The target was an SRPBCC domain-containing protein from Microcella.

Target sequence: MTVHAHELVMTLDRRIEASPADVFADWTVPTRLQWYLNPSHASSATVPITVDLTVGGAWCVPMVIDSDTAYMTGGVYREIVPGRLLRFAWGARPGWPDPSEEREGLVTLNDDDGATALHFALTWISRAGDDTSIWPQCVAGWTDTIDRLVARYES

Starting minibinder sequence: MELTEEQAELAAKASRFIFGGAKDPKDIFELYRLLMKAVLGTITEEEWEELRRVVEKVERKRRQ

All structures and outcomes described here were predicted by computer, and none was measured in an experiment.

The first design changed binder Leu3 to Met and Phe19 to Leu. Leu3, in a loop, had rested on target Thr46, while Phe19, in helix 1, had covered target Cys60, Met72 through Gly75, and Pro97. The pair was inferior to the start by the score. No reliable bound structure emerged. Leucine may have been too small to replace the ring, but neither mutation was tested alone.

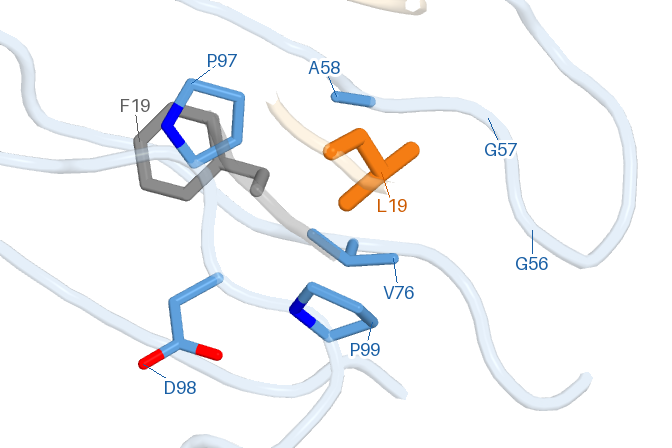
Binder Phe19 to Leu, with the old side chain gray, the new one orange, and target residues including Ala58, Val76 and Pro97 blue. Only one of the repeated predictions is pictured each time, with dashes for its possible hydrogen bonds; the text follows the consensus of the predictions, so the two can differ.

The next design changed Ala38 to Gln in binder helix 2, where alanine had made a backbone hydrogen bond to target Thr46. The modelled interaction became far weaker, and the binder could not be placed with confidence. Glutamine offers the same backbone groups, so its longer side chain may have lacked room.

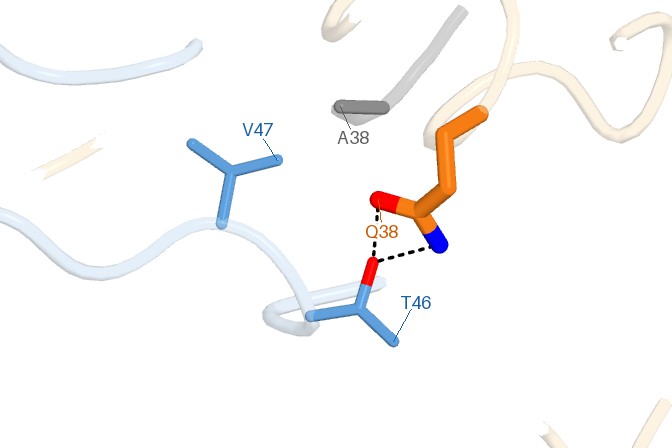
Binder Ala38 to Gln beside target Thr46 and Val47.

In helix 1, binder Ile18 was changed to Tyr. Isoleucine had lain against target Met72 and made a backbone hydrogen bond to target Arg93. The mutation was expected to hurt. The new contacts were uncertain, though a bulky ring with a polar tip may have fitted poorly here.

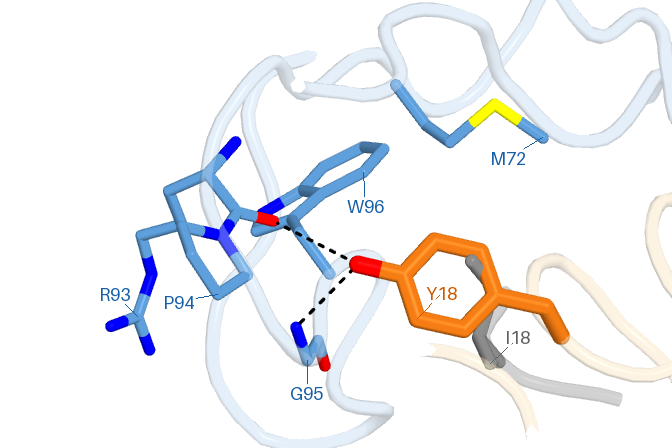
Binder Ile18 to Tyr near target Met72, Arg93 and Trp96.

Another design combined binder Ser15 to Ile in helix 1 with Val39 to Asn in helix 2. Serine had touched target Cys60. Valine had nestled among target Ser44, Val47, Pro62 and Ala70, with a backbone hydrogen bond to Ser44. The result was far inferior by the score, leaving the start as the running best. There was no dependable structure to inspect. Crowding at position 15, a polar amide in the largely nonpolar surroundings of position 39, or both could have been responsible.

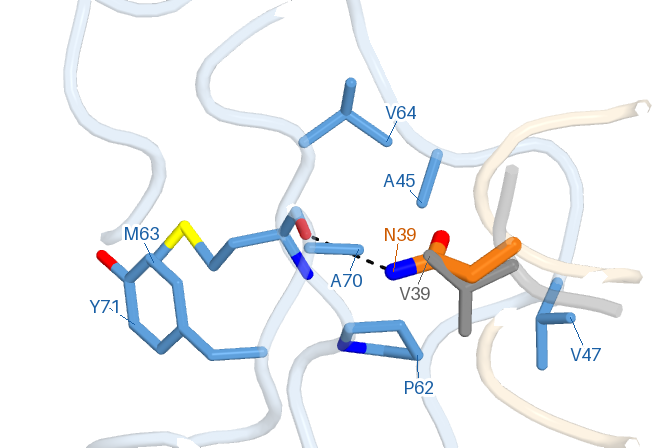
Binder Val39 to Asn among target Val47, Pro62 and Ala70.

Binder Gly20, in helix 1 and without steady target contact, was then changed to Ala. The modelled interaction grew stronger, and this design became the running best. The added methyl group brushed target Gly56, Ala58 and Val76. These light contacts may have contributed, and because alanine favors a helix more than glycine does, it may also have steadied the backbone beside binder Phe19.

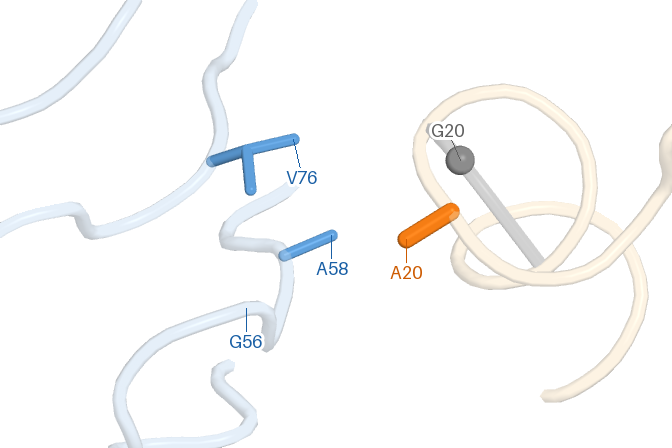
Binder Gly20 to Ala near target Gly56, Ala58 and Val76, with the old binder overlaid on the new pose.

With Ala20 in place, binder Phe19 was changed to Val. Its ring had spanned target Ala58, Cys60 and Met72 through Gly75. This design was inferior to the running best by the score. Valine kept target Ala58 and met Val76, Trp96 and Pro97, but lost Cys60 and the Met72 through Gly75 stretch. A short, branched side chain probably could not cover the strands as a flat ring did, especially over glycines, which leave the backbone accessible.

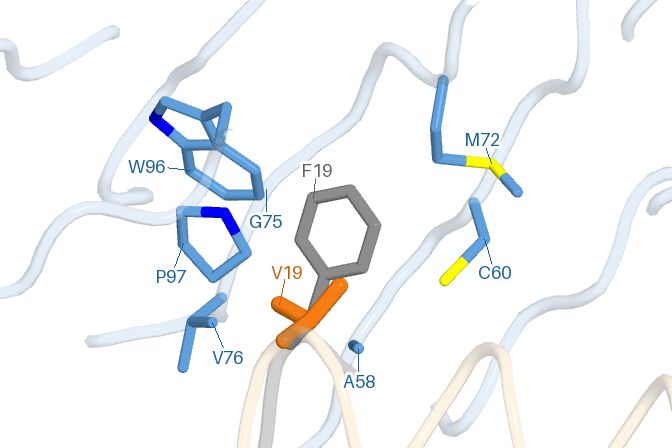
Binder Phe19 to Val with target Ala58, Cys60, Met72, Val76, Trp96 and Pro97.

The following design changed binder Phe17 to Leu in helix 1 and Phe29 to Glu in helix 2. Neither ring had touched the target consistently. Together the mutations were expected to help, and both joined Ala20 in the running best. Neither new residue made steady contact, and binder Met1 loosened its hold on target Thr46, so the contacts did not explain the gain. Removing aromatic bulk away from the interface may have suited the binder's own fold, but the two effects could not be separated.

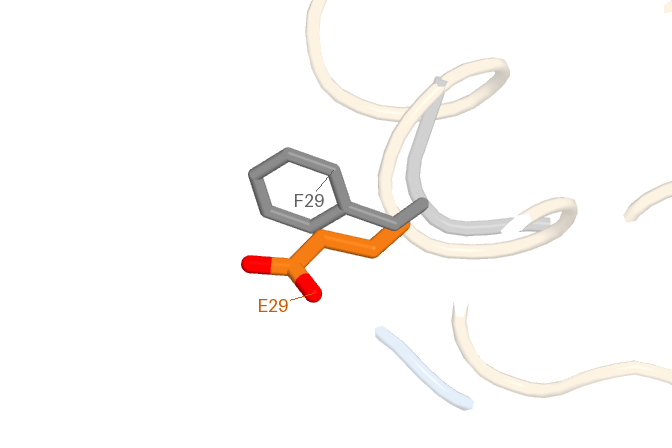
Binder Phe29 to Glu, with no target residue near enough to be drawn.

Next, binder Ser15, which sat against target Cys60, was changed to Trp. The modelled interaction weakened sharply. No trustworthy binding arrangement was found, plausibly because the large indole ring could not fit where helix 1 lay close to the target's strands.

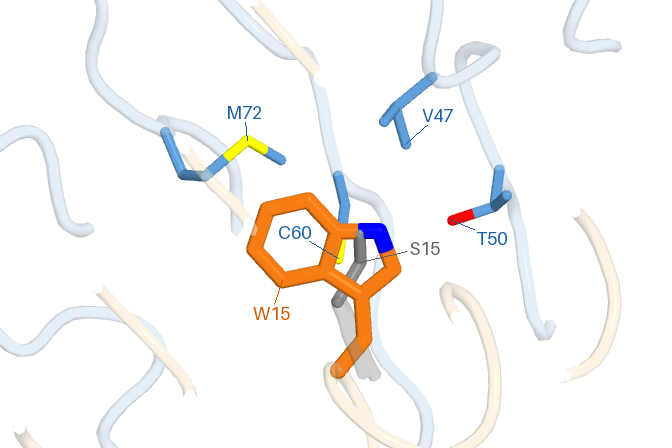
Binder Ser15 to Trp near target Val47, Thr50, Cys60 and Met72.

Changing binder Ala20 to Gly removed the methyl group that had grazed target Gly56, Ala58 and Val76. The reversal was inferior by the score, so alanine stayed. Glycine again made no lasting contact. The preference for alanine had now held both with and without Leu17 and Glu29, consistent with a benefit from light packing or helix stability.

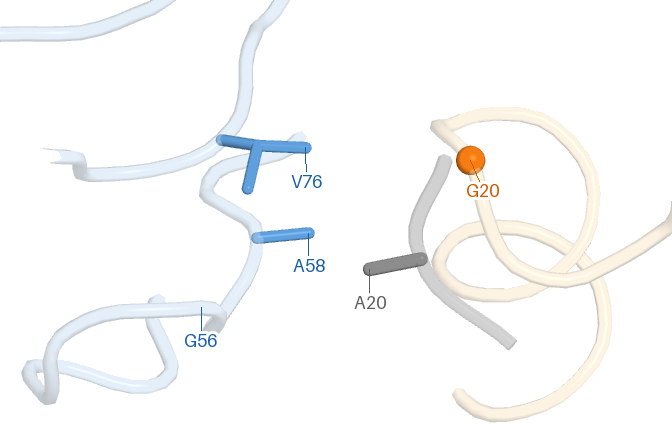
Binder Ala20 to Gly beside target Gly56, Ala58 and Val76.

Binder Ala38, with its backbone hydrogen bond to target Thr46, was next changed to Arg. This was expected to hurt greatly, and the complex could not be modelled reliably. Neutral glutamine and charged arginine had fared alike, which pointed to side-chain size more than charge as the likely problem.

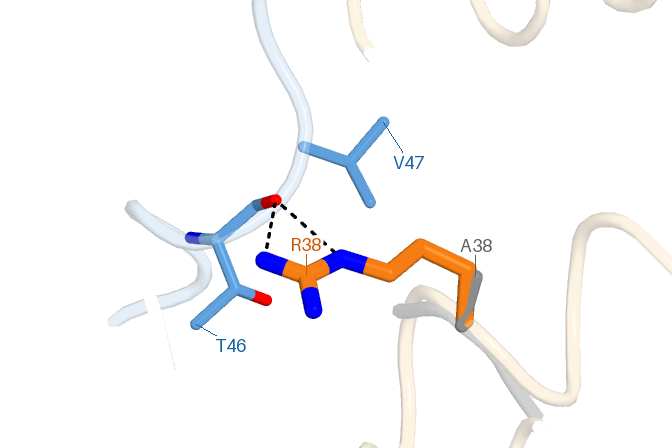
Binder Ala38 to Arg next to target Thr46 and Val47.

Another design changed binder Ser15 to Val at the contact with target Cys60. It was far inferior by the score. Valine still touched Cys60, and binder Tyr32 gained packing against target Met72, but binder Phe19 lost target Thr73. Even modest extra bulk may have shifted helix 1 and disturbed the ring one turn away. Valine's weak preference for helices or the missing hydroxyl could also have mattered.

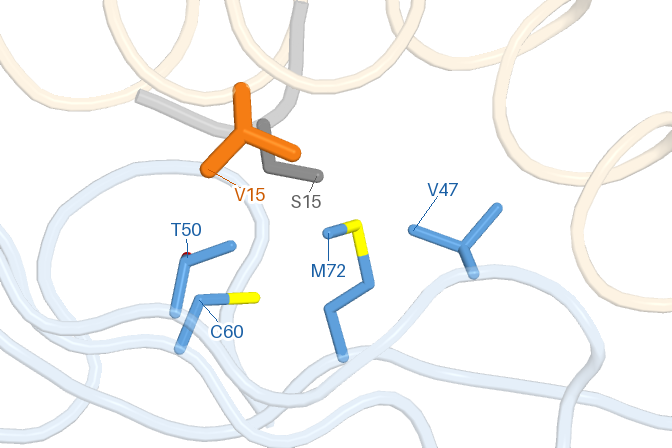
Binder Ser15 to Val with target Val47, Thr50, Cys60 and Met72.

Binder Met1 to His was then paired with Met36 to Trp. Met1, in the opening loop, had only skimmed target Thr46, whereas Met36, in helix 2, had lain along target Ala70, Tyr71 and Met72. The modelled interaction became much weaker, with no convincing placement of the binder. A rigid indole may have been unable to follow the strand as flexible methionine did, although a cost from histidine could not be excluded.

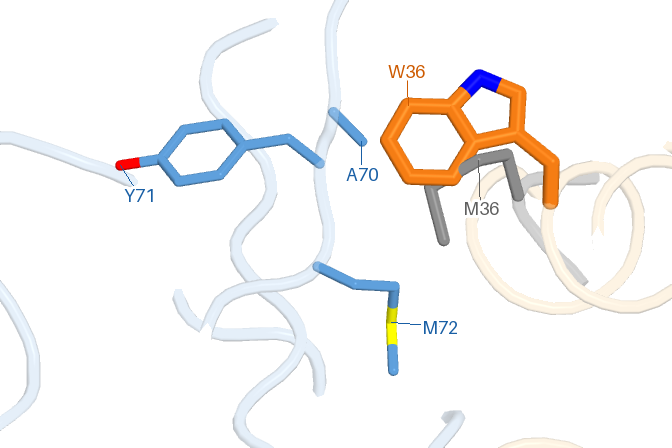
Binder Met36 to Trp alongside target Ala70, Tyr71 and Met72.

The next mutation was binder Ile18 to Leu. In the running best, isoleucine made only glancing contact with target Trp96. The design was about level by the score, and Ile18 was retained. Leucine settled against target Met72, while binder Leu35 lost its contact with target Val47. The gain and loss may have offset each other, and the position seemed to accept a similar aliphatic residue more readily than tyrosine.

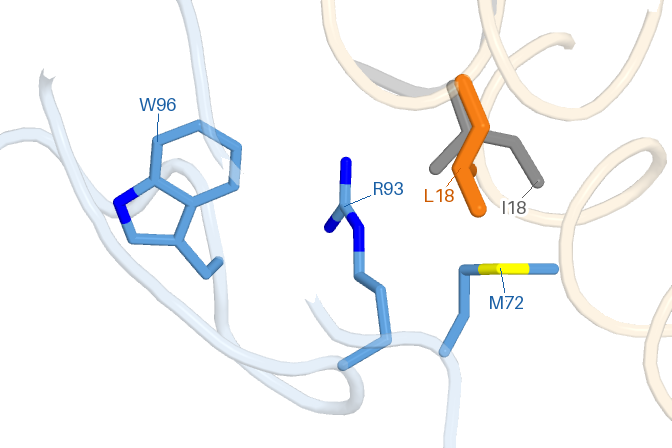
Binder Ile18 to Leu near target Met72, Arg93 and Trp96.

Two mutations in binder helix 1 followed, Arg16 to Met and Phe19 to Leu. Arginine had lightly touched target Thr50, Asp52, Ala58 and Cys60, and phenylalanine had covered target Ala58, Cys60, Met72 through Gly75, and Trp96. The combination was expected to hurt and was not kept. Methionine lay against target Thr50, Val51, Asp52 and Ala58, while leucine kept the ring's other partners but lost target Thr73 through Gly75. That loss was a plausible cause, given the earlier valine result, though methionine's own effect remained unknown.

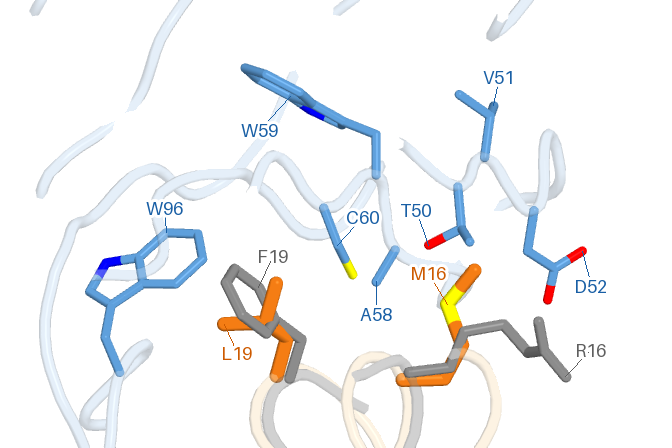
Binder Arg16 to Met and Phe19 to Leu with target Thr50, Asp52, Ala58, Cys60 and Trp96.

In the binder's opening loop, Leu3 was changed to Gln. Leucine had leaned on target Thr46 and Val47. The modelled interaction was essentially unchanged, and the running best kept Leu3. Glutamine made no steady contact, but binder Tyr32 reached target Arg93, and binder Val39 regained its packing and backbone hydrogen bond with target Ser44. The loop contact therefore seemed dispensable, or was compensated by adjustments along helix 2.

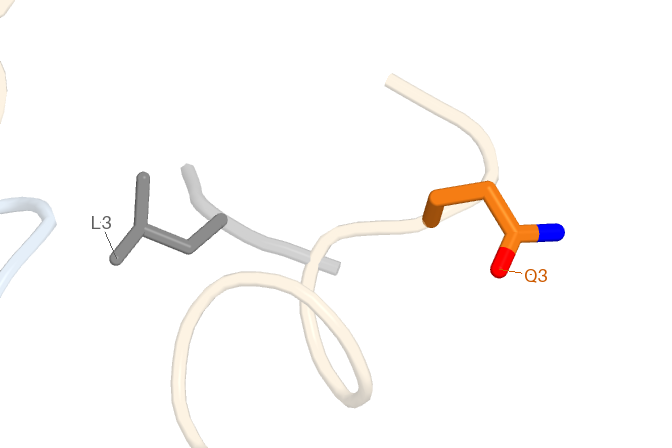
Binder Leu3 to Gln, with the old binder overlaid on the new pose and no target residue near enough to be drawn.

Binder Tyr32, in helix 2, was then changed to Arg. Tyrosine had hydrogen-bonded to the backbone of target Met72 and rested against target Pro94. The design was inferior by the score. Arginine found no stable partner, although binder Val39 gained a backbone hydrogen bond to target Ser44. A flexible, charged chain probably could not replace a ring that both supplied a packing surface and held a hydroxyl in position.

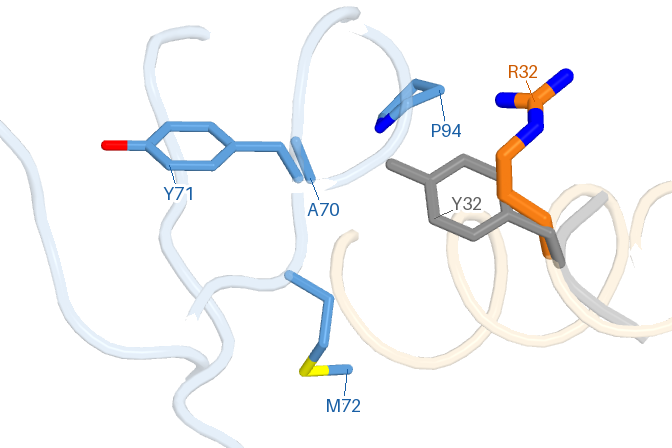
Binder Tyr32 to Arg near target Ala70, Tyr71, Met72 and Pro94.

Binder Arg16 was changed to Gln, replacing a side chain in loose contact with target Thr50, Asp52, Ala58 and Cys60. The modelled interaction strengthened, and the mutation was carried forward. Glutamine packed against target Thr50 and Ala58 and formed hydrogen bonds to Thr50 and the backbone of Ala58. Its shorter chain and an amide that can both donate and accept hydrogen bonds probably matched these strands better than arginine did, despite the nearby negative charge of target Asp52.

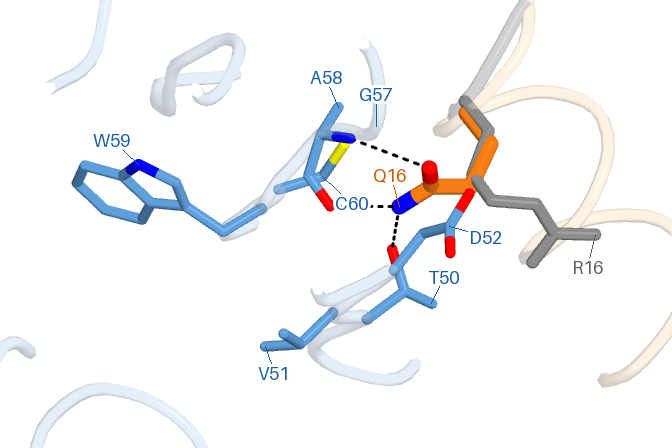
Binder Arg16 to Gln with target Thr50, Asp52, Ala58 and Cys60.

This design was the best overall. It carried Arg16 to Gln, Phe17 to Leu, Gly20 to Ala and Phe29 to Glu, was far superior to the start by the score, and had a confidently predicted interface.

Final sequence: MELTEEQAELAAKASQLIFAGAKDPKDIEELYRLLMKAVLGTITEEEWEELRRVVEKVERKRRQ

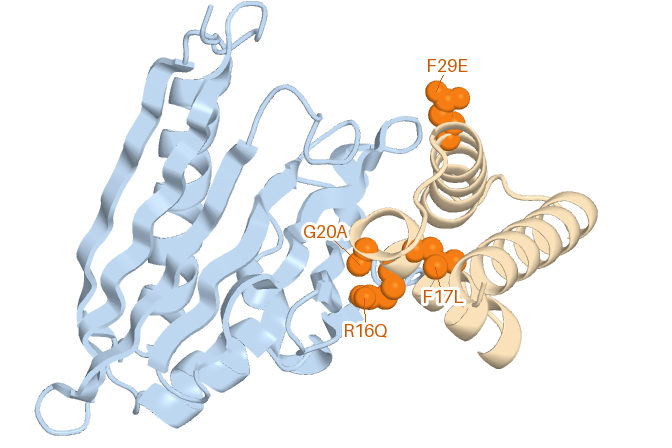
The whole final complex, with the target pale blue, the binder pale orange, and side chains that differ from the start as orange spheres.

The predictions favored a binder that laid two helices closely against the target's strands and neighboring loops. On helix 1, they preferred the aromatic ring of Phe19 across target Ala58, Cys60 and Met72 through Gly75. Around it they favored a small serine at position 15 against target Cys60, a neutral amide at 16 to hydrogen-bond with target Thr50 and Ala58, and alanine over glycine at 20, which ended up against target Gly57. Binder Ala11 touched target Val47 but was never varied.

On helix 2, the favored design kept Tyr32 against target Met72, flexible Met36 along target Ala70 through Met72, nonpolar Val39 against target Val47 and Pro62, and a small alanine at 38. Support for Met36 and Val39 came only from paired mutations, and binder Leu35 and Leu40 supplied nonpolar contacts that went untested. Elsewhere in the binder, position 3 tolerated glutamine and position 18 leucine, while Leu17 and Glu29 were favored as a pair without steady target contact.

The predictions argued most strongly against larger side chains at binder positions 15 and 38. They also disfavored smaller aliphatic replacements for Phe19, tyrosine at 18, glycine at 20 and arginine at 32.